Reading mutations in a nanobody against an AIG2-like protein

The target is an AIG2-like family protein from Thermoproteaceae, possibly a single domain of it. The site consists mostly of beta strands, bordered by loops and a short stretch of helix, and mixes aromatic side chains with acidic ones.

Target sequence: MYGLSYFYWFIYGTNLDLPAVLGKLVGLGYEIGRATYRGGLVHLEPLPDGSAAKRVYEDGVVQIFADLNKGALGVYAESYNLVNRGVADLSRALAELSAPEPPRAELHISFGFSGNDCRSEKLVLAGEDFVKTGLVLVSGKPQGGEGIYILITPAGDGRYITYIVIGGGWQYTISRLKRAGDLINSLLALFNCK

Starting nanobody: QVQLQESGGGLVQAGGSLRLSCAASGRGFFNLTMGWFRQAPGKEREFVAAIPPYGGDTKYVDSVKGRFTISRDNSKNTVYLEMNSLKPEDTAVYYCGARKGPTLSEIEPKYMAYWGQGTQVTVSS

The predicted pose of the binder on its target:
Amino acid sequence: MYGLSYFYWFIYGTNLDLPAVLGKLVGLGYEIGRATYRGGLVHLEPLPDGSAAKRVYEDGVVQIFADLNKGALGVYAESYNLVNRGVADLSRALAELSAPEPPRAELHISFGFSGNDCRSEKLVLAGEDFVKTGLVLVSGKPQGGEGIYILITPAGDGRYITYIVIGGGWQYTISRLKRAGDLINSLLALFNCK
Amino acid sequence: QVQLQESGGGLVQAGGSLRLSCAASGRGFFNLTMGWFRQAPGKEREFVAAIPPYGGDTKYVDSVKGRFTISRDNSKNTVYLEMNSLKPEDTAVYYCGARKGPTLSEIEPKYMAYWGQGTQVTVSS
């Protein structure tokens, strides 16, 4: 498994007091961009990597991105432990501002892997030869509702790229972050055949 | 850390076509939203097209919609811009840019973490 990343979004759907949030994140050891009010609207000058805030831990980097149009803040990290630290840090900053729990959250997980598709088979459609491989899985209503979307596509030479989107209310999404390892391992098992 | 390299620029007559390529090296190409940007002399770099890491919708600036197509090949770590019906006003240095995550909302140049060196496209009348 390679290129693992987690992106966990706190989605308010309303204007965020980004200058105040960044102020709290500085107190938690984050380097921050510059956020100011101009004409009643938030203006962000991000860090050189495009993030609004970033913190270096001994085992990697946590980045926090802003989506001002959605009133959202996204925690990005390349490991399970780092994304959970970032979620905890941002939750603490928001709690210190007396911000409510976000009404929606989204979790995006990406990784590549090498494997053999247990369900692969040859297929002929309209006279053309196909190899059936990869998968698309849907649970619930991931687009704007509560659910999970999974896409696993071939990338050549027995490699696959996985993309997982989990969206819903805070409790729905955070509980699935806690069990993300179980979901990932279950998916990898579908590609562990000879 | 990702390194980007554009190719495929050149001189073309109005109404012609070009295909730009952006080869990525390093880790995590498939985690990136990839974009094409352009900069005409004396102007700021502007957004042209973006493609998220997965099968989400692509995005285009209005002036190129219907003429330009962004695509990606994750097996080759490469992004393409197919440019058709080229106009003199498309003349610019074209840059490949990339950012982490699947967002198409925050795609202005200031949000990009990685840039290529640029390739010149010149459209003669």

Residues are numbered sequentially along each chain, not by an antibody scheme. The nanobody reaches the target mainly through its loops CDR1, CDR2 and CDR3, and every mutation below is in the nanobody. Nothing here is measured in a lab: the structures and the outcomes are all computed. Each variant is made from the best design so far and compared with it.

1. Do p.Gly55Ile and p.Ala113Tyr together leave binding unchanged? Prediction: no, binding drops sharply. Beforehand, the binder's Gly55 in CDR2 has no lasting contact with the target, while its Ala113 in CDR3 rests against the target's Asp49. Afterwards, the nanobody cannot be placed reliably, so there are no new contacts to read. Both mutations add bulk, and either could be responsible. The starting design stays.

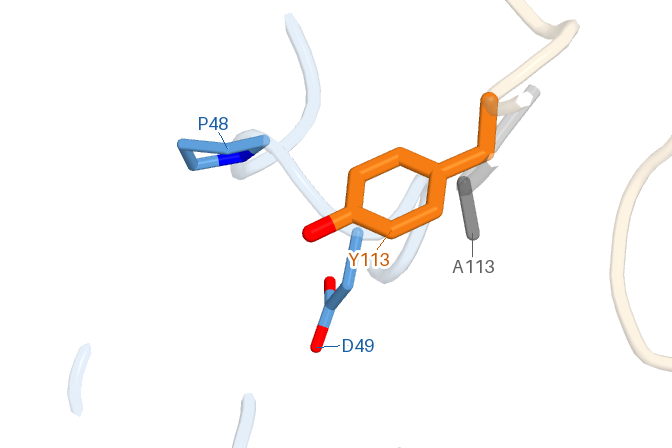
Close-up of p.Ala113Tyr beside the target's Pro48 and Asp49, with the old side chain gray, the new one orange and target residues blue. These views use one predicted model apiece and draw its polar contacts as dashes; some don't hold up in repeat predictions, and the text doesn't count them.

2. Does p.Asp57Glu make the nanobody less effective at binding? Prediction: no, it is about equally effective. This CDR2 position keeps no regular contact with the target as either residue. The mutation preserves the negative charge and adds one methylene, which probably matters little away from the interface. It is not kept.

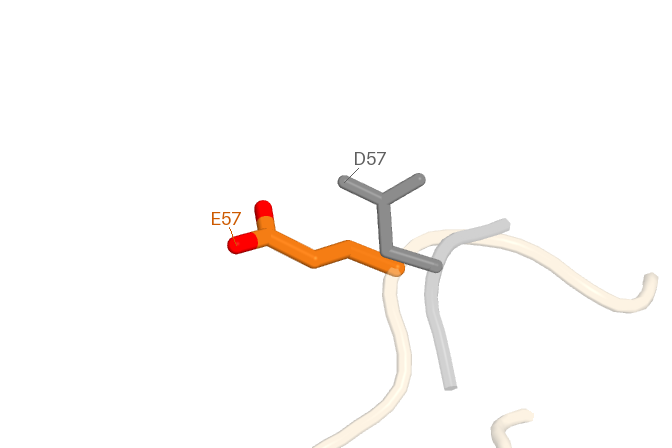
Close-up of p.Asp57Glu, with no target residue near enough to draw.

3. If p.Ala113His is made, does binding suffer? Prediction: yes, severely. The alanine's contact with the target's Asp49 gives way to a complex too uncertain to interpret. This time the mutation stands alone, which suggests that the spot beside the target loop has room for a methyl group but not a ring. Crowding there could also explain variant 1. Ala113 stays.

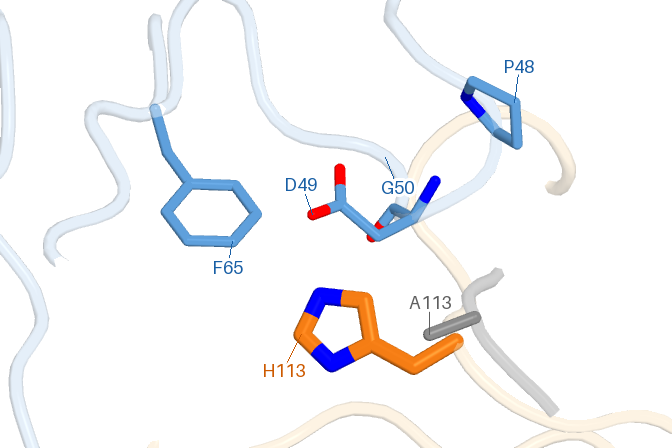
Close-up of p.Ala113His with the target's Pro48, Asp49, Gly50 and Phe65.

4. How is binding affected by p.Phe30Leu with p.Gly101Pro? Prediction: negatively. In CDR1, the binder's Phe30 spreads across the target's Tyr2, Gly3, Ser110, Phe111, Gly112 and Ile161, whereas leucine reaches only Tyr2 and Ile161. In CDR3, Gly101 only grazes the target's Phe7, while proline lies against both Phe7 and Phe65. The neighboring binder Pro102 loses the target's His108. Reduced CDR1 coverage or a CDR3 constrained by consecutive prolines might be the cost, but this pair cannot tell us which. Neither is kept.

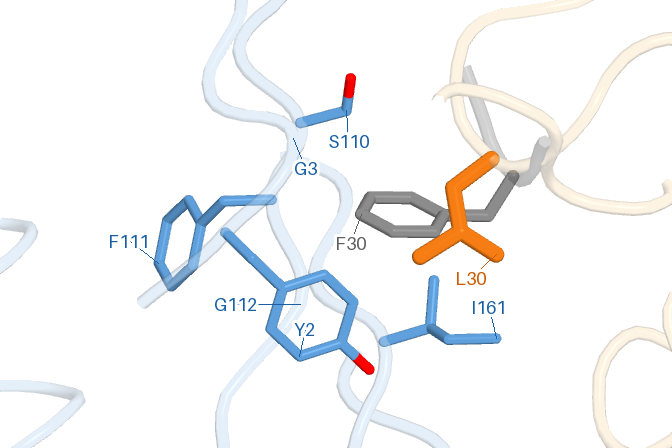
Close-up of p.Phe30Leu with the target's Tyr2, Gly3, Ser110, Phe111, Gly112 and Ile161.

5. Does p.Phe30Ser bring about stronger binding? Prediction: no, binding roughly matches the best design so far. Of the phenylalanine's broad patch, serine retains only the target's Ile161. Elsewhere, the binder's Lys100 trades a hydrogen bond to the target's Gln63 for a salt bridge to Glu78, and the binder's Leu104 meets the target's Trp9. Such shifts may compensate. The ring appears dispensable, which casts some suspicion on the proline in variant 4. Phe30 remains.

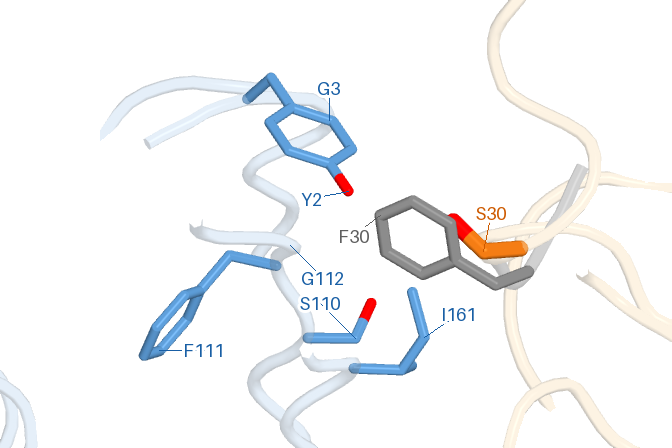
Close-up of p.Phe30Ser with the target's Tyr2, Gly3, Ser110, Phe111, Gly112 and Ile161.

6. Are p.Gly101Ala and p.Tyr111Phe likely to hurt the interaction? Prediction: no, they should help. Where the binder's Gly101 brushes the target's Phe7, alanine nestles against Phe7 and Phe65. The binder's Tyr111, also in CDR3, touches the target's Pro46, and without its hydroxyl the ring contacts Leu44 as well. The binder's Pro102 gains the target's Trp9 and loses His108. Both mutations plausibly suit their nonpolar surroundings, though neither can be credited separately. Both are carried forward in the new best design so far.

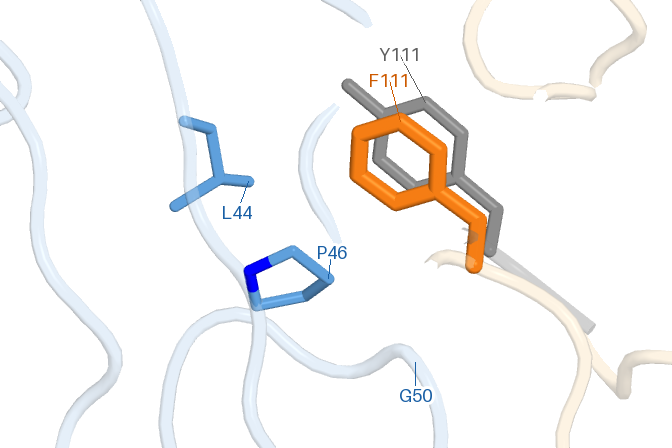
Close-up of p.Tyr111Phe with the target's Leu44, Pro46 and Gly50.

7. Does p.Phe30Ile leave binding unchanged? Prediction: yes, more or less. The binder's Phe30 now covers the target's Gly3, Ser110, Phe111 and Ile161, and isoleucine keeps only the last two. The binder's Lys100 and Pro102 also lose some contacts, while its framework Asn74 gains the target's Ile161. As with serine, shrinking this side chain costs little, so its wide footprint probably overstates its importance. The mutation is not kept.

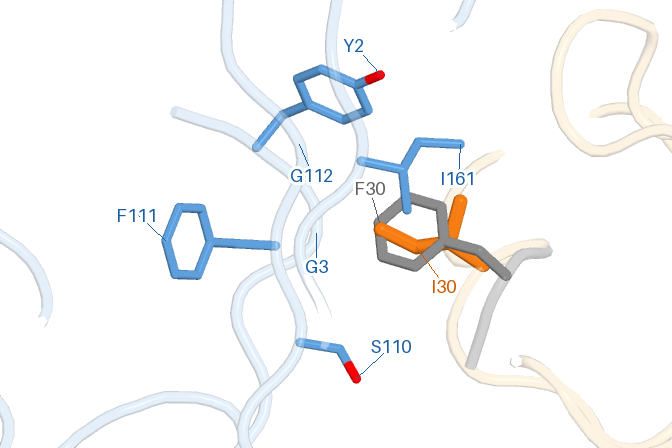
Close-up of p.Phe30Ile with the target's Tyr2, Gly3, Ser110, Phe111, Gly112 and Ile161.

8. Do p.Arg27Met and p.Ser105His make the nanobody less effective at binding? Prediction: yes, much less effective. The binder's CDR1 residue 27 touches the target's Tyr2 as either arginine or methionine. In CDR3, Ser105 hydrogen-bonds to the target's Asp67 and leans on Asn69. Histidine stays against Asn69 and bonds to it instead, and the binder's Thr103 also loses its bond to Asp67. Releasing that carboxylate is a plausible cause, although the loss of the arginine may contribute. Both mutations are dropped.

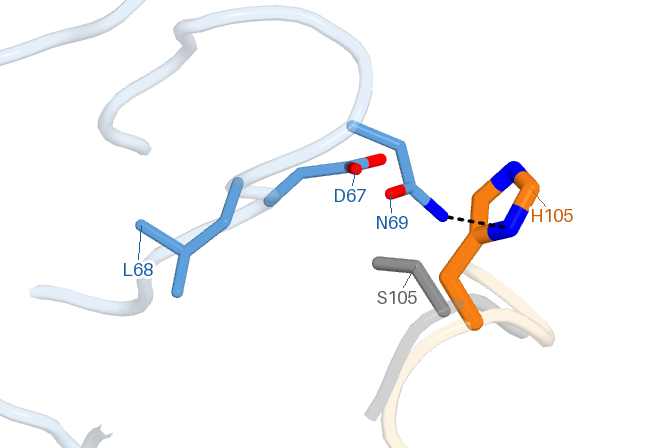
Close-up of p.Ser105His with the target's Asp67, Leu68 and Asn69.

9. If p.Ser105Asp is made, does binding suffer? Prediction: yes, it does. Like histidine, the new aspartate touches and hydrogen-bonds to the target's Asn69. However, it replaces serine's bond to the target's Asp67 with a negative charge close to that carboxylate. Repulsion probably adds to the cost of the missing bond, and Asn69 seems a poor substitute partner. Ser105 stays.

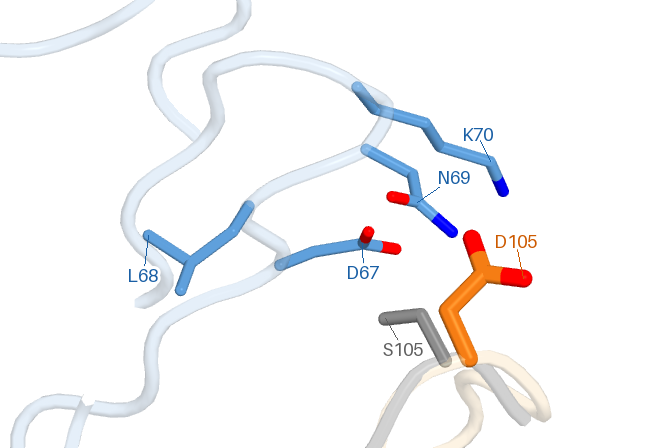
Close-up of p.Ser105Asp with the target's Asp67, Leu68, Asn69 and Lys70.

10. How is binding affected by p.Ser105Phe with p.Phe111Pro? Prediction: very negatively. The binder's Ser105 starts out engaging the target's Asp67 and Asn69, and the binder's Phe111 covers the target's Leu44 and Pro46. The variant yields no trustworthy arrangement of the two proteins. One mutation removes a hydrogen-bond donor, and the other removes an aromatic ring and restricts the backbone, so either could do damage. Neither is kept.

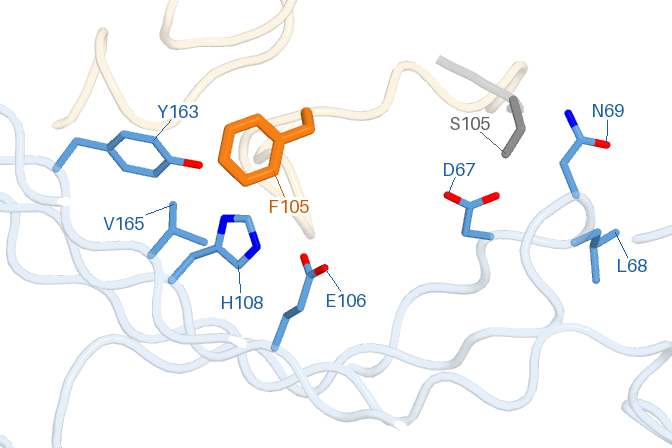
Close-up of p.Ser105Phe, laid onto the earlier design's pose, with target residues including Asp67, Leu68 and Asn69.

11. Does p.Tyr54Gly bring about stronger binding? Prediction: yes, stronger binding results. The binder's Tyr54, in CDR2, hydrogen-bonds to the target's Ser110 and presses against Ser110 and Tyr163. Glycine merely skims the target's Leu151 and Tyr163. With the ring gone, however, the binder's Phe30 backbone and Asn74 both form hydrogen bonds to that Tyr163, although its Lys100 loses the target's Phe65. The tyrosine may have been obstructing a better fit. Gly54 joins the best design so far.

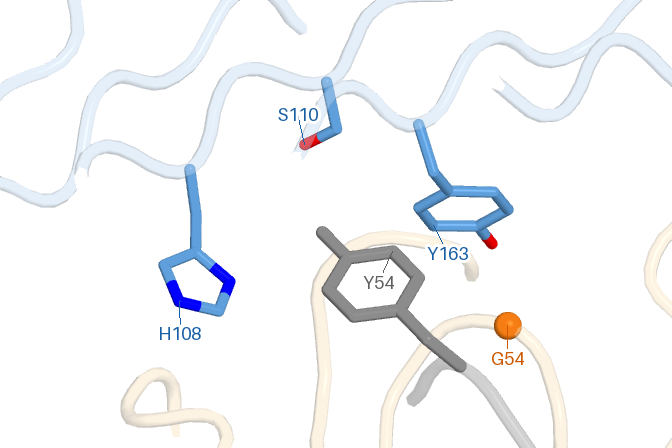
Close-up of p.Tyr54Gly with the target's His108, Ser110 and Tyr163.

12. Is p.Pro102Met likely to hurt the interaction? Prediction: yes, it likely does. The binder's Pro102 sits against the target's Phe7 and Trp9, whereas methionine hardly reaches either, and the adjacent binder Ala101 loses the target's Phe65. Proline's compact ring stacks well on aromatic faces and limits loop motion. A flexible side chain, though also nonpolar, apparently cannot do the same job. Pro102 stays.

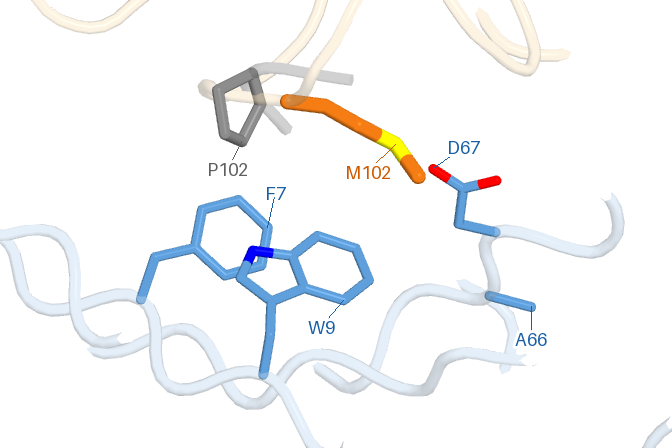
Close-up of p.Pro102Met with the target's Phe7, Trp9, Ala66 and Asp67.

13. Does p.Gly55Leu leave binding unchanged? Prediction: yes, essentially. The binder's Gly55 has no persistent partner, and leucine reaches the target's Leu151. This nonpolar contact brings no clear benefit, perhaps because it lies at the rim of the site. Tolerance of bulk here also points toward position 113 as the trouble in variant 1, though isoleucine is never tested alone. The mutation is not kept.

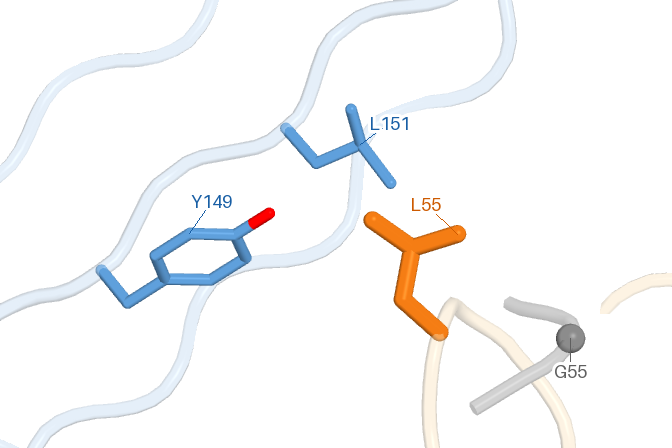
Close-up of p.Gly55Leu with the target's Tyr149 and Leu151.

14. Does p.Thr103Ser make the nanobody less effective at binding? Prediction: no, more effective. Both residues hydrogen-bond from CDR3 to the target's Asp67, but serine also fits against Trp9. The binder's Lys100 regains the target's Phe65, and its Pro102 regains His108. Meanwhile, CDR1 loses hydrogen bonds to the target's Gly3, Ser110 and Tyr163. Removing a methyl while keeping the hydroxyl may let CDR3 settle closer, outweighing those losses. Ser103 joins the best design so far.

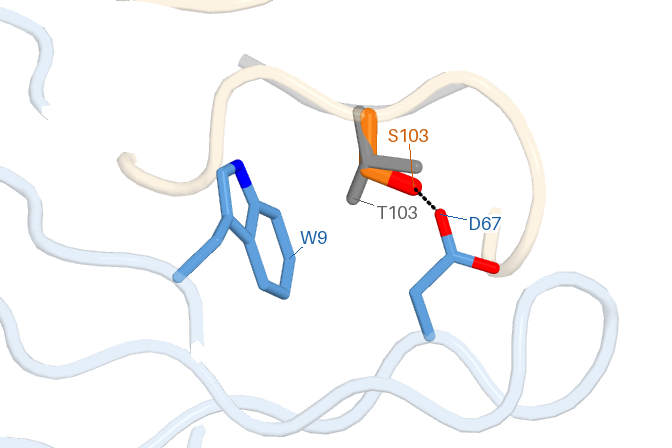
Close-up of p.Thr103Ser with the target's Trp9 and Asp67.

15. If p.Asp57Glu is made in this background, does binding suffer? Prediction: no, it holds about steady. As in variant 2, neither acid at this binder position finds a consistent partner on the target, despite the nearby change to Gly54. Asp57 remains.

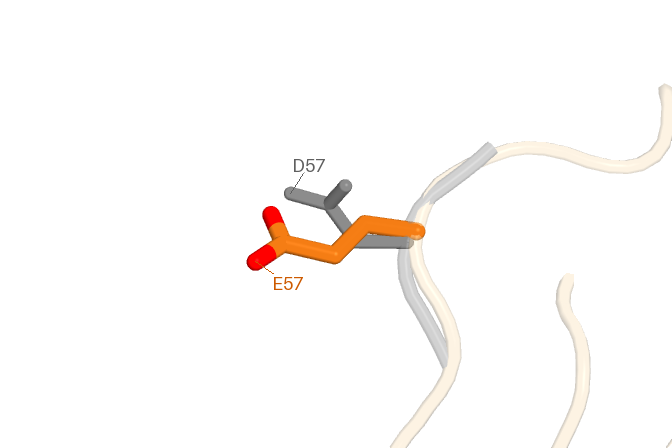
Close-up of p.Asp57Glu, with no target residue within drawing distance.

16. How is binding affected by p.Ser105Tyr? Prediction: negatively. Tyrosine lies against the target's Asp67 and Asn69 but does not reproduce serine's hydrogen bond to Asp67. Its hydroxyl sits at the far end of a ring, probably out of position. Histidine and aspartate give up the same bond, which suggests a need for a short donor here. Ser105 stays.

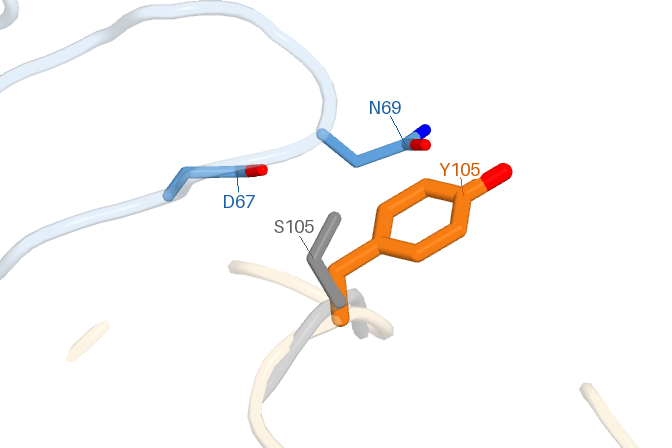
Close-up of p.Ser105Tyr with the target's Asp67 and Asn69.

The best design overall is variant 14, carrying p.Tyr54Gly, p.Gly101Ala, p.Thr103Ser and p.Tyr111Phe. It is predicted to bind far better than the starting nanobody, with a confidently modelled interface.

Final sequence: QVQLQESGGGLVQAGGSLRLSCAASGRGFFNLTMGWFRQAPGKEREFVAAIPPGGGDTKYVDSVKGRFTISRDNSKNTVYLEMNSLKPEDTAVYYCGARKAPSLSEIEPKFMAYWGQGTQVTVSS

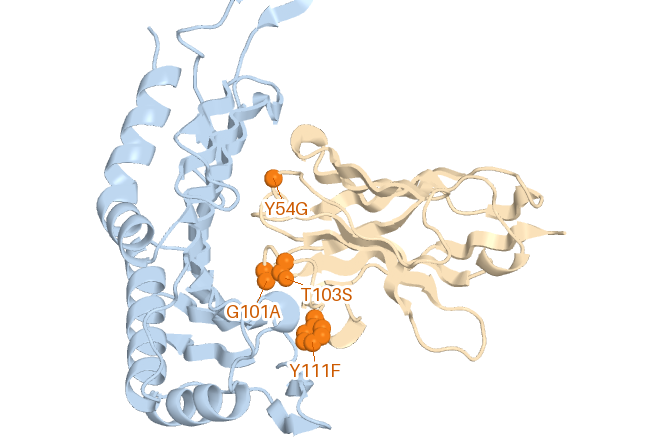
The whole final complex, with the target pale blue, the binder pale orange and the side chains that differ from the start as orange spheres.

What does this target want from a binder? The predictions favor a closely fitted CDR3. Compact nonpolar residues, the binder's Ala101 and Pro102, cover the target's Phe7, Trp9 and Phe65. Small hydroxyl side chains, the binder's Ser103 and Ser105, donate hydrogen bonds to the target's Asp67. The binder's Phe111 lies on the target's Leu44 and Pro46, though its benefit is seen only together with Ala101. The binder's Lys100, Glu106 and Lys110 add polar contacts to the target's Gln63, Leu68 backbone and Glu45, respectively, but their individual value is untested.

Outside CDR3, the predictions favor glycine over tyrosine at binder position 54, near the target's Tyr163, and tolerate the single substitutions tried at 30, 55 and 57. They argue against rings at binder positions 105 and 113, a negative charge beside the target's Asp67, and trading the binder's Pro102 for a long, flexible side chain.